Target: Rap1a immunity protein domain-containing protein, from an unclassified Pseudomonas (possibly one domain of the full protein): MKAWTIGTGLLIFAVSGNALAMDGNGLLKACQGAVRFSDTRVMDDEFSSGYCFGVLQTVGEMMVVINPILKPEKQVCAPKGMTNEQAARITVKYLKENPSKLHQDGSSLVVFALLDSYPCMPNH

Starting binder, a nanobody, with residues numbered sequentially along the chain: QVQLQESGGGLVQAGGSLRLSCAASGQTSGLYVMGWFRQAPGKEREFVALIFLSSGITYYADSVQGRFTISRDNAETTVYLQMNSLKPEDTAVYYCAAVPANSSADDELFKYWGQGTQVTVSS

Backbone model:
């Protein structure tokens, strides 16, 4: 039995109109809220934290299908059991370190952040 | 349990267009992803495009991005690959493939495959 359910989360984001169009600037703000919640257990921006975790969950579920078909140098080798909280920290770090990319699509930037931290081919 | 049948292959001149169809039959309500792969003679089979059937989100190989478009009908029983600006290097047998929902970690993800349709792009 898989622990994940895919279709419901994407429907919610599609109805909101802005969820899938958020760029790195919006993603950074949302995921900073999620990291603040993880650190303090105080939910001070419920929409931003929920959006961040929703994007991370959706990208993670899609990567199960996409990752095996990528070229080896683009494959992500994340540790088994990596949580969305850990992914949020990795994403925030990547976005802060790459301000020149913040105009790009947020979902793509999550993949790039994970690739930066967990490449399957670190010495290509 | 699921059968996939490709159609629409053929011979076309470089710069031309072609549309492939993949009809799914059987227990198609359990499908999560459908996609296209291709294999040229003497080469490994390579990914072309896929679509997540519930969300409609698509993903493309770099080599076809901007030239190929994957789509589906509203009933999710037929998937199309619109191929524009075709090049001789697009010549290959094109295979439709599908991923069932609720696959276990032990299963091969693309479990169902069609028999293939030949696309030949002349220079």
């Amino acid at each position: 039995m898989k622990a994940w359910t895919i279709g419901t989360g994407l429907l919610i984001f599609a109805v909101s109109g802005n969820a899938l169009a958020m760029d790195g600037n919006g993603l950074l703000k949302a995921c900073q809220g999620a990291v603040r919640f993880s650190d303090t257990r105080v939910m001070d921006d419920e929409f931003s934290s929920g959006y961040c975790f929703g994007v991370l969950q959706t990208v993670g579920e899609m990567m199960v299908v996409i990752n095996p078909i990528l070229k080896p140098e683009k494959q992500v080798c994340a540790p088994k059991g990596m949580t969305n909280e850990q992914a949020a920290r990795i994403t925030v770090k990547y976005l802060k370190e790459n301000p020149s990319k913040l105009h790009q699509d947020g979902s793509s930037l999550v993949v790039f952040a994970l690739l930066d931290s967990y490449p399957c081919m670190p010495n290509h | 349990q699921v059968q996939l049948q490709e159609s629409g292959g053929g011979l076309v001149q470089a710069g031309g267009s072609l549309r492939l169809s993949c009809a799914a039959s059987g227990q198609t309500s359990g499908l999560y992803v459908m996609g296209w792969f291709r294999q040229a003679p003497g080469k490994e089979r390579e990914f072309v495009a896929l679509i997540f059937l519930s969300s409609g989100i698509t993903y493309y190989a770099d080599s076809v991005q901007g030239r190929f478009t994957i789509s589906r009908d509203n009933a999710e029983t037929t998937v199309y690959l619109q191929m524009n600006s075709l090049k001789p290097e697009d010549t290959a047998v094109y295979y439709c493939a599908a991923v069932p929902a609720n696959s276990s970690a032990d299963d091969e993800l693309f479990k169902y495959w069609g028999q293939g349709t030949q696309v030949t792009v002349s220079s």

The structures and binding outcomes described here all came from a structure prediction model; none was measured in a laboratory.

## Round 1: V33A

The starting design was the first incumbent. Its Val33, in CDR1, lay against Val65 on a helix of the target. The mutation V33A trimmed that side chain to a single methyl group.

The variant ranked about level with the incumbent, which was kept. Ala33 had no steady contact with the target, and the modelled pose shifted. The contact between Val33 and Val65 was probably worth little by itself.

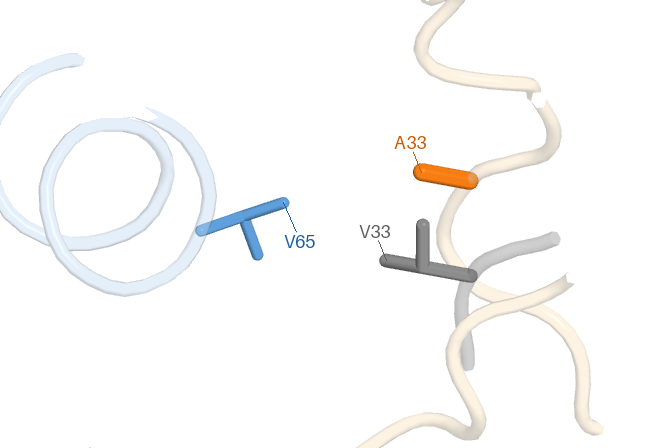
Close-up of V33A, with the old side chain in gray, the new one in orange and the target's Val65 in blue. Here and below, any dashes link polar atoms that lie close in one sampled model; only those that persist from model to model count as bonds in the text.

## Round 2: N102E

Asn102 sits in CDR3 and had no steady contact with the target. N102E replaced its neutral amide with a negatively charged carboxylate.

The variant ranked worse, so the incumbent stayed. The model did not settle on a trustworthy placement for Glu102, and the old residue had touched nothing, so the contacts leave this result unexplained.

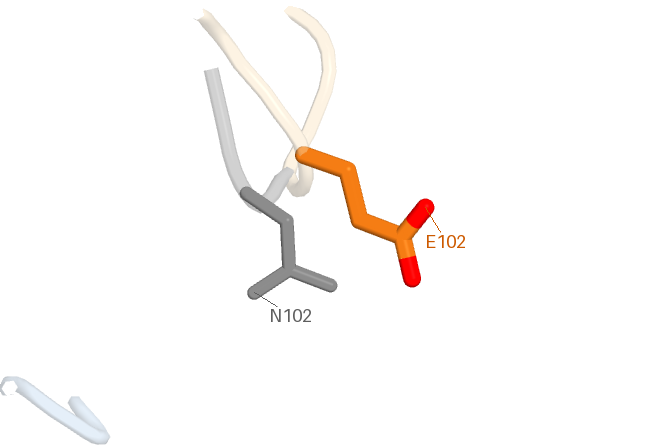
Close-up of N102E, laid onto the earlier design's pose, with no target residue near enough to be drawn.

## Round 3: S104Y

Ser104, also in CDR3, made no steady contact with the target either. S104Y exchanged this small polar residue for a large aromatic one.

Binding was predicted to be essentially unchanged, and the incumbent was retained. The pose shifted, yet Tyr104 found no lasting partner on the target. Size alone seems to have gained nothing here.

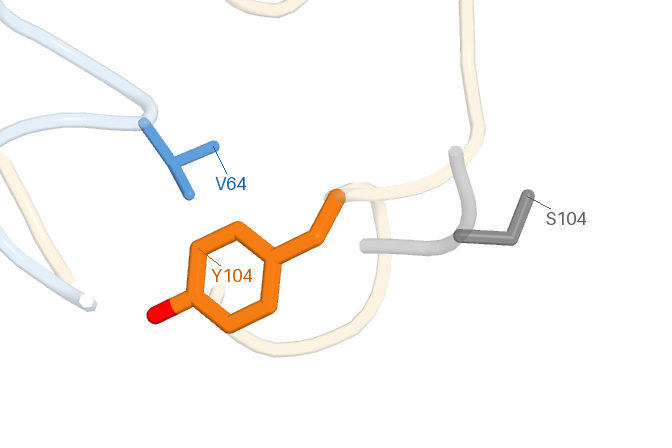
Close-up of S104Y, with the old binder laid onto the new pose and the target's Val64 drawn.

## Round 4: Y59L

Tyr59, in CDR2, rested on the target's Ile66, in the helix, and Leu70, in the loop that follows. Y59L kept a greasy side chain but removed the aromatic ring and its hydroxyl.

The mutation was predicted to weaken binding and was not carried forward. Leu59 had no reliable modelled position, so its contacts cannot be read. One plausible reason is that leucine offers less surface than tyrosine to these nonpolar residues.

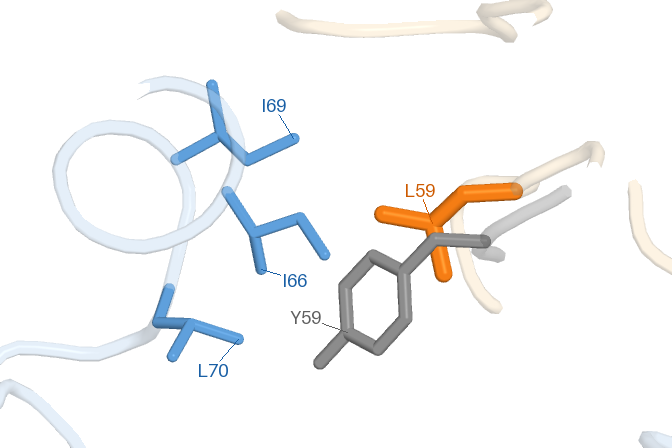
Close-up of Y59L, with the target's Ile66, Ile69 and Leu70.

## Round 5: A101R, S104L

Two CDR3 mutations arrived together. Neither Ala101 nor Ser104 had a steady contact with the target. A101R introduced a long, positively charged side chain, and S104L a medium-sized nonpolar one.

The pair was predicted to strengthen binding and became the new incumbent. In a shifted pose, Arg101 formed a salt bridge with the target's Glu61, while Leu104 lay against its Val64. Each contact matches like with like or charge with opposite charge, which probably helped, but the round cannot divide the credit between them.

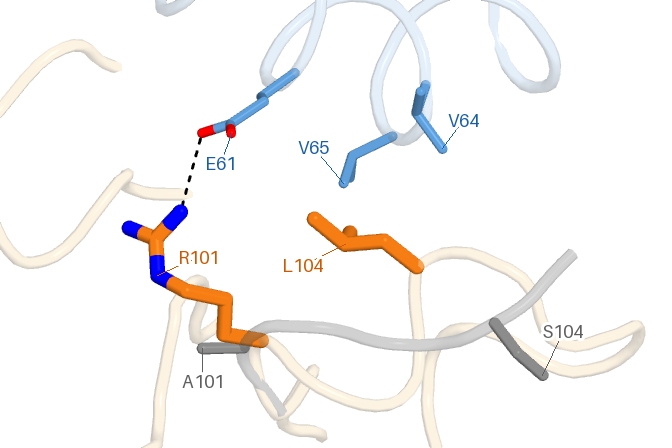
Close-up of A101R and S104L, with the old binder laid onto the new pose and the target's Glu61, Val64 and Val65 drawn.

## Round 6: Y59F

Position 59 came up again. In the incumbent, Tyr59 touched the target's Ile66, Ile69 and Leu70. Y59F removed only the hydroxyl and left the ring.

The variant ranked about the same, and the incumbent stood. Despite a shift in pose, Phe59 touched the same three residues. The hydroxyl therefore appears dispensable, and the ring, set beside the poorer result with leucine, looks like the part that matters.

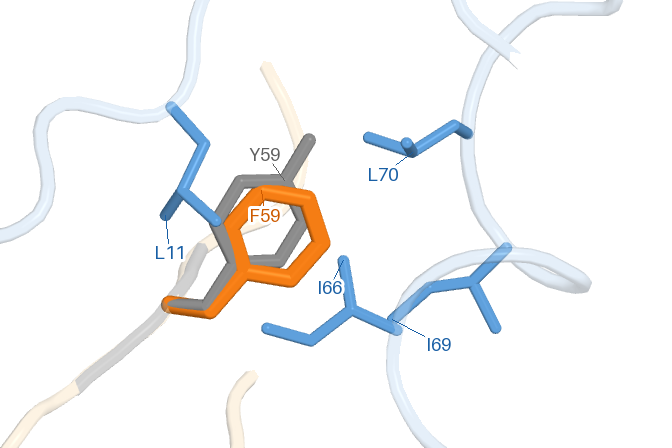
Close-up of Y59F, with the old binder laid onto the new pose and the target's Leu11, Ile66, Ile69 and Leu70 drawn.

## Round 7: I57F

Ile57, in CDR2, lay against Met62 on the target's helix. I57F put a larger aromatic side chain in its place.

There was no real change in rank, and the incumbent was kept. Phe57 still met Met62 and added contacts with the target's Ile12 and Phe13. More nonpolar contact did not bring a better prediction, and the contacts do not show why.

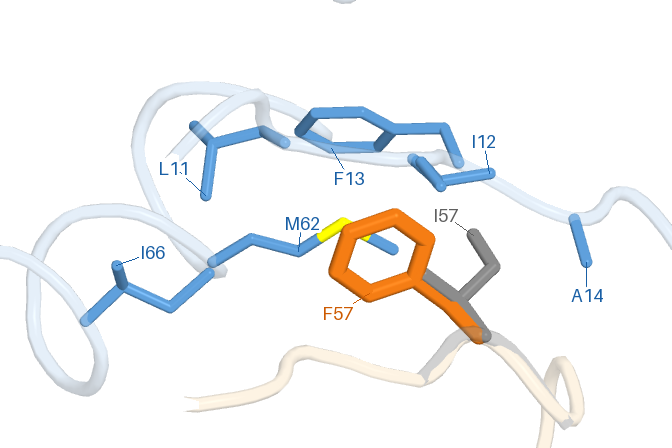
Close-up of I57F, with the old binder laid onto the new pose and target residues including Ile12, Phe13 and Met62 drawn.

## Round 8: Y32D

In CDR1, the incumbent's Tyr32 touched the target's Glu61 and Val65, and its side chain hydrogen-bonded to the backbone of Met62. Y32D replaced it with a short, negatively charged residue.

The modelled interface deteriorated sharply, and the mutation was dropped. No dependable pose emerged for Asp32. It lacks tyrosine's nonpolar ring, and its negative charge would be unwelcome near Glu61, which is likely to be negative as well.

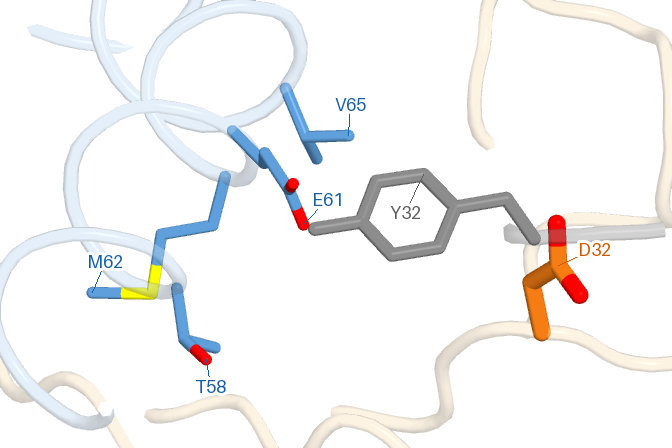
Close-up of Y32D, with the target's Thr58, Glu61, Met62 and Val65.

## Round 9: S55L

Ser55, in CDR2, had no steady contact with the target. S55L swapped its small polar side chain for a larger nonpolar one.

This variant ranked better and took over as the incumbent. Leu55 settled against the target's Met62, and the neighboring Ile57 gained a contact with Val15, on a target strand. The likely reason is simple: a nonpolar side chain suits a nonpolar partner better than serine does.

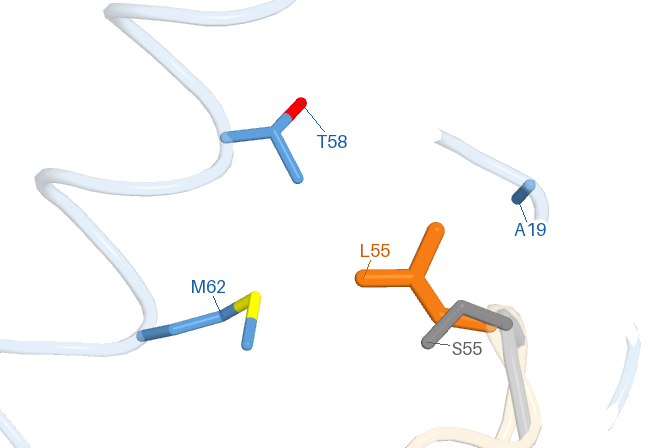
Close-up of S55L, with the old binder laid onto the new pose and the target's Ala19, Thr58 and Met62 drawn.

## Round 10: V33I, F110W

Val33 in CDR1 and Phe110 in CDR3 both lay against the target's Val65. V33I added one carbon to the first, and F110W gave the second a larger aromatic ring system.

Together they were predicted to destabilize the complex by a large margin, and the incumbent remained. Both new residues still touched Val65, and Tyr32 gained a hydrogen bond to the target's Glu61. However, Tyr32 and Phe52 lost their contacts with Val65, and Leu55 lost Met62. Those nonpolar losses may outweigh the gain, though the pair leaves open which mutation caused them.

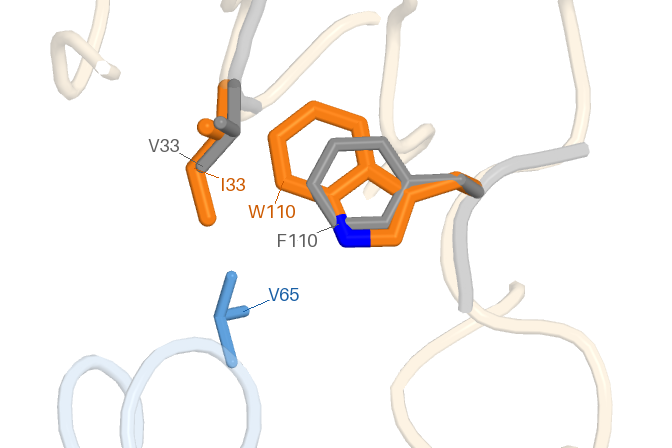
Close-up of V33I and F110W, with the target's Val65.

## Round 11: I57M

The incumbent's Ile57 now touched Val15 and Met62 of the target. I57M substituted a longer, more flexible nonpolar side chain.

The prediction barely moved, and the incumbent was kept. Met57 held on to Met62 but exchanged Val15 for Leu20, in a target loop. One nonpolar partner replaced another, which fits a neutral result.

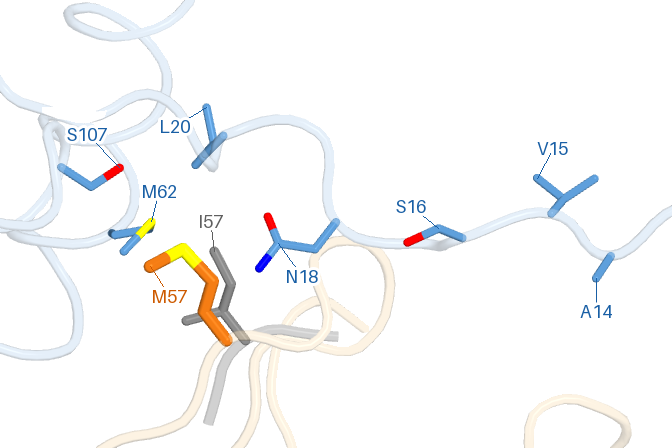
Close-up of I57M, with target residues including Val15, Leu20 and Met62.

## Round 12: F110K

Phe110 still rested on the target's Val65. F110K replaced the ring with a flexible, positively charged chain.

The variant ranked far worse and was discarded. Lys110 had no steady contact. Elsewhere, the binder's Asp107 formed a salt bridge with the target's Lys80 and Leu109 reached Val65, but Ile57 lost Val15 and Tyr59 lost Leu70. A charged side chain is probably a poor match for the nonpolar surface around Val65.

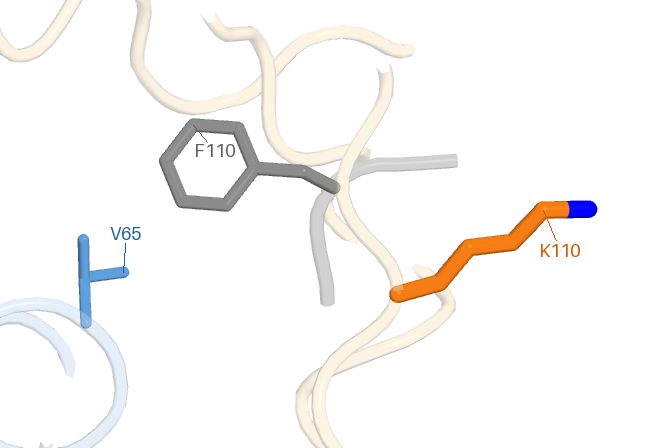
Close-up of F110K, with the target's Val65.

## Round 13: Y32L

Tyr32 lay against the target's Val65 in the incumbent. Y32L kept a nonpolar side chain there but took away the ring and hydroxyl.

Binding was predicted to weaken greatly, so the incumbent held its place. The pose shifted, Leu32 only grazed Val65, and contacts from Leu55 to Met62 and from Ile57 to Val15 disappeared. Leucine is nonpolar and uncharged, so charge cannot be the whole explanation for the failure of aspartate; the loss of the aromatic side chain fits both results.

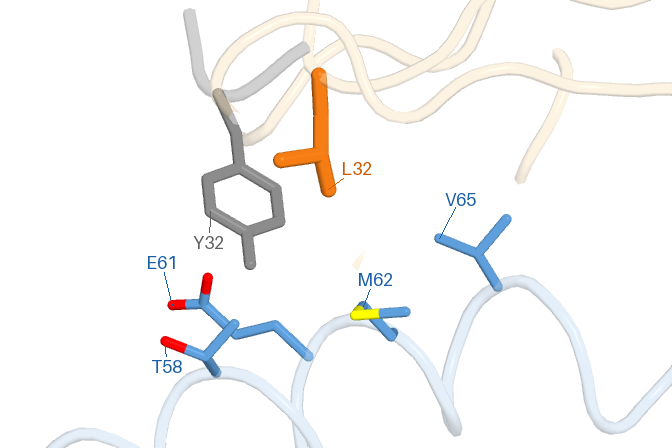
Close-up of Y32L, with the target's Thr58, Glu61, Met62 and Val65.

## Round 14: F110W

F110W returned, this time without V33I and on the same incumbent as in round 10. Phe110 touched Val65 of the target, and tryptophan again offered a larger aromatic surface.

The mutation was predicted to strengthen binding, and its carrier became the incumbent. Oddly, Trp110 made only a marginal contact with Val65, so the contacts do not account for the gain. The comparison does cast suspicion on Ile33, or on its combination with Trp110, for the poor result of the earlier pair.

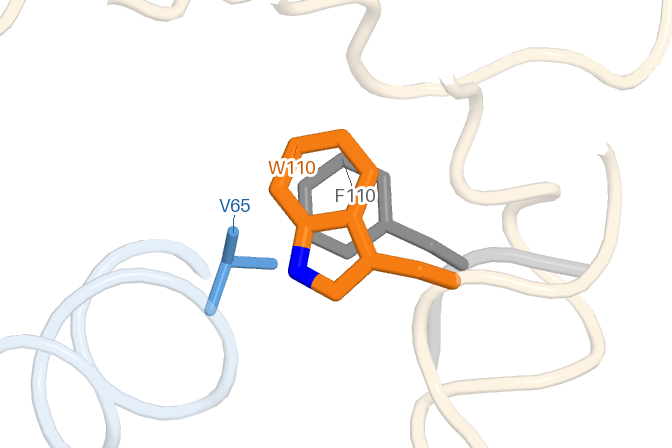
Close-up of F110W, with the target's Val65.

## Round 15: F52E

Phe52, in CDR2, touched three residues on the target's helix: Met62, Val65 and Ile66. F52E replaced its ring with a negatively charged side chain.

The variant ranked worse and went no further. In a shifted pose, Glu52 kept only Met62. Tyr32 gained a contact with Met62 and the binder's Val99 one with Val65, while Leu55 lost Met62. A charged group is likely to be a poor substitute for an aromatic ring among nonpolar neighbors.

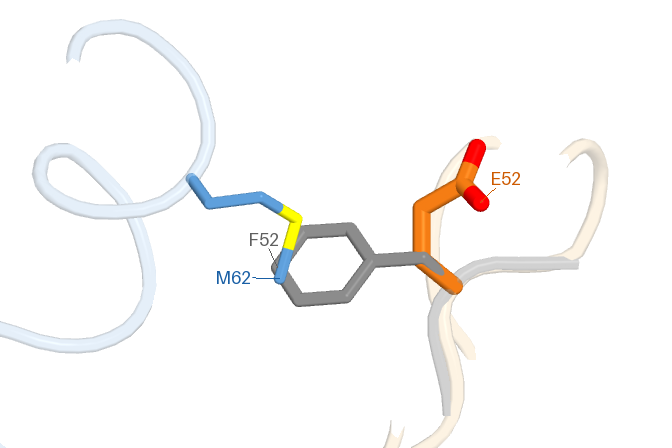
Close-up of F52E, with the old binder laid onto the new pose and the target's Met62 drawn.

## Round 16: F52I, L55T

Two CDR2 residues changed at once. Phe52 touched Met62, Val65 and Ile66 of the target, and Leu55 touched Met62. F52I exchanged the ring for a smaller nonpolar side chain, and L55T brought in a small polar one.

The modelled interface deteriorated badly, and the incumbent stayed. The pose shifted, Ile52 kept only Met62, and Thr55 had no steady contact. Reduced nonpolar contact is the probable cause, but the share owed to each mutation is unknown.

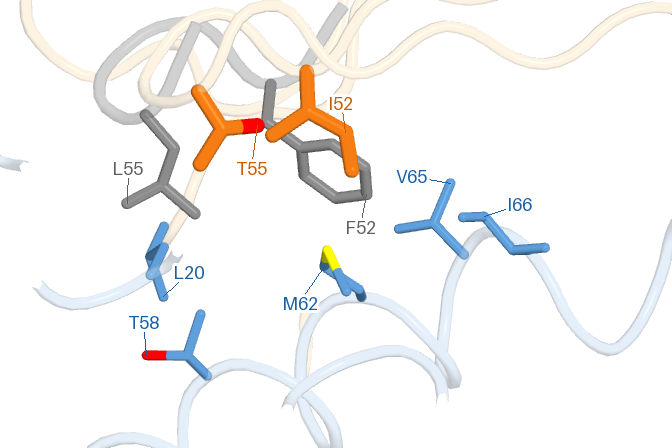
Close-up of F52I and L55T, with the target's Leu20, Thr58, Met62, Val65 and Ile66.

## Round 17: L50Q, L104F

Leu50, in CDR2, made only slight contact with the target's Val65 and Ile69, while Leu104, in CDR3, lay against Val64. L50Q introduced a polar amide, and L104F a bulkier aromatic side chain.

The double variant ranked far worse, leaving the incumbent in place. Neither new side chain had a trustworthy modelled position, so the contacts offer no explanation, and the two effects cannot be separated.

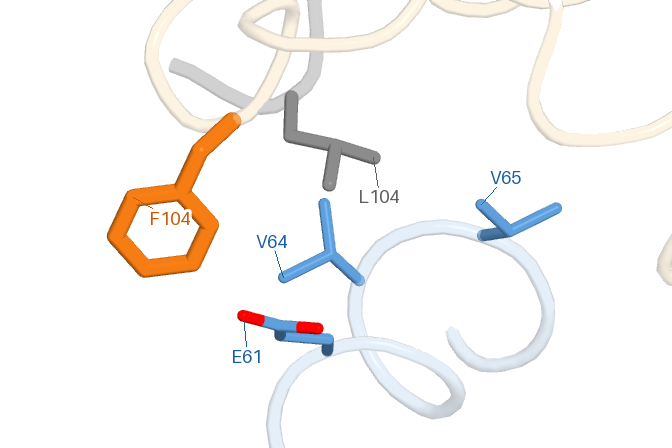
Close-up of L104F, laid onto the earlier design's pose, with the target's Glu61, Val64 and Val65.

## The final design

The best design was the incumbent from round 14, carrying A101R, S104L, S55L and F110W. It ranked far better than the starting design, and its interface was modelled with confidence.

Final binder: QVQLQESGGGLVQAGGSLRLSCAASGQTSGLYVMGWFRQAPGKEREFVALIFLSLGITYYADSVQGRFTISRDNAETTVYLQMNSLKPEDTAVYYCAAVPRNSLADDELWKYWGQGTQVTVSS

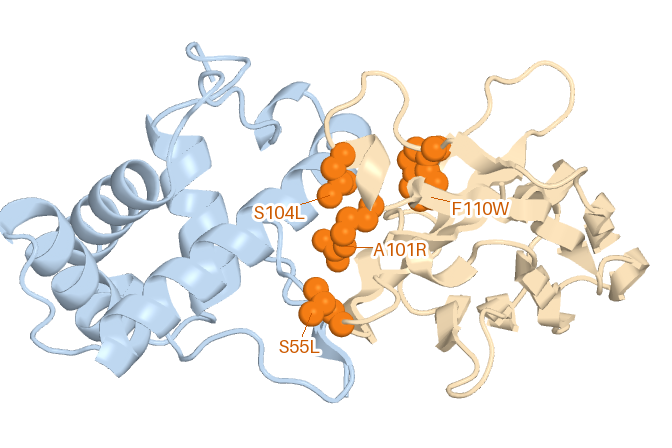
The whole final complex, with the target in pale blue, the binder in pale orange and the side chains that differ from the start as orange spheres.

## What this target wants from a binder

The predictions favor a largely nonpolar binding surface, laid against the target's helix from Glu61 to Ile69 and the nearby Val15, Leu20 and Leu70, with a positive charge placed to meet Glu61.

Tyrosine is strongly favored at position 32, where both aspartate and leucine ranked far worse. Position 59 favors an aromatic ring: tyrosine and phenylalanine were equivalent, and leucine was worse. Phenylalanine is the best choice seen at 52; glutamate was worse, and isoleucine failed only in company with L55T. At 110, tryptophan outranked phenylalanine, and lysine was far worse.

Leucine at 55 is favored over serine, for its contact with Met62. Position 57 is tolerant, with isoleucine, phenylalanine and methionine all ranking about alike. Arg101 and Leu104 are favored as a pair, through Glu61 and Val64, but their separate worth is untested. Position 33 accepted alanine in the starting design, whereas isoleucine is suspect, at least beside Trp110.

What the predictions advise against is negative charge at 32, 52 or 102, positive charge at 110, and the loss of the aromatic rings at 32 and 59. They also show that added contacts are an imperfect guide: Phe57 gained contacts without ranking better, and Trp110 ranked better while barely meeting its neighbor.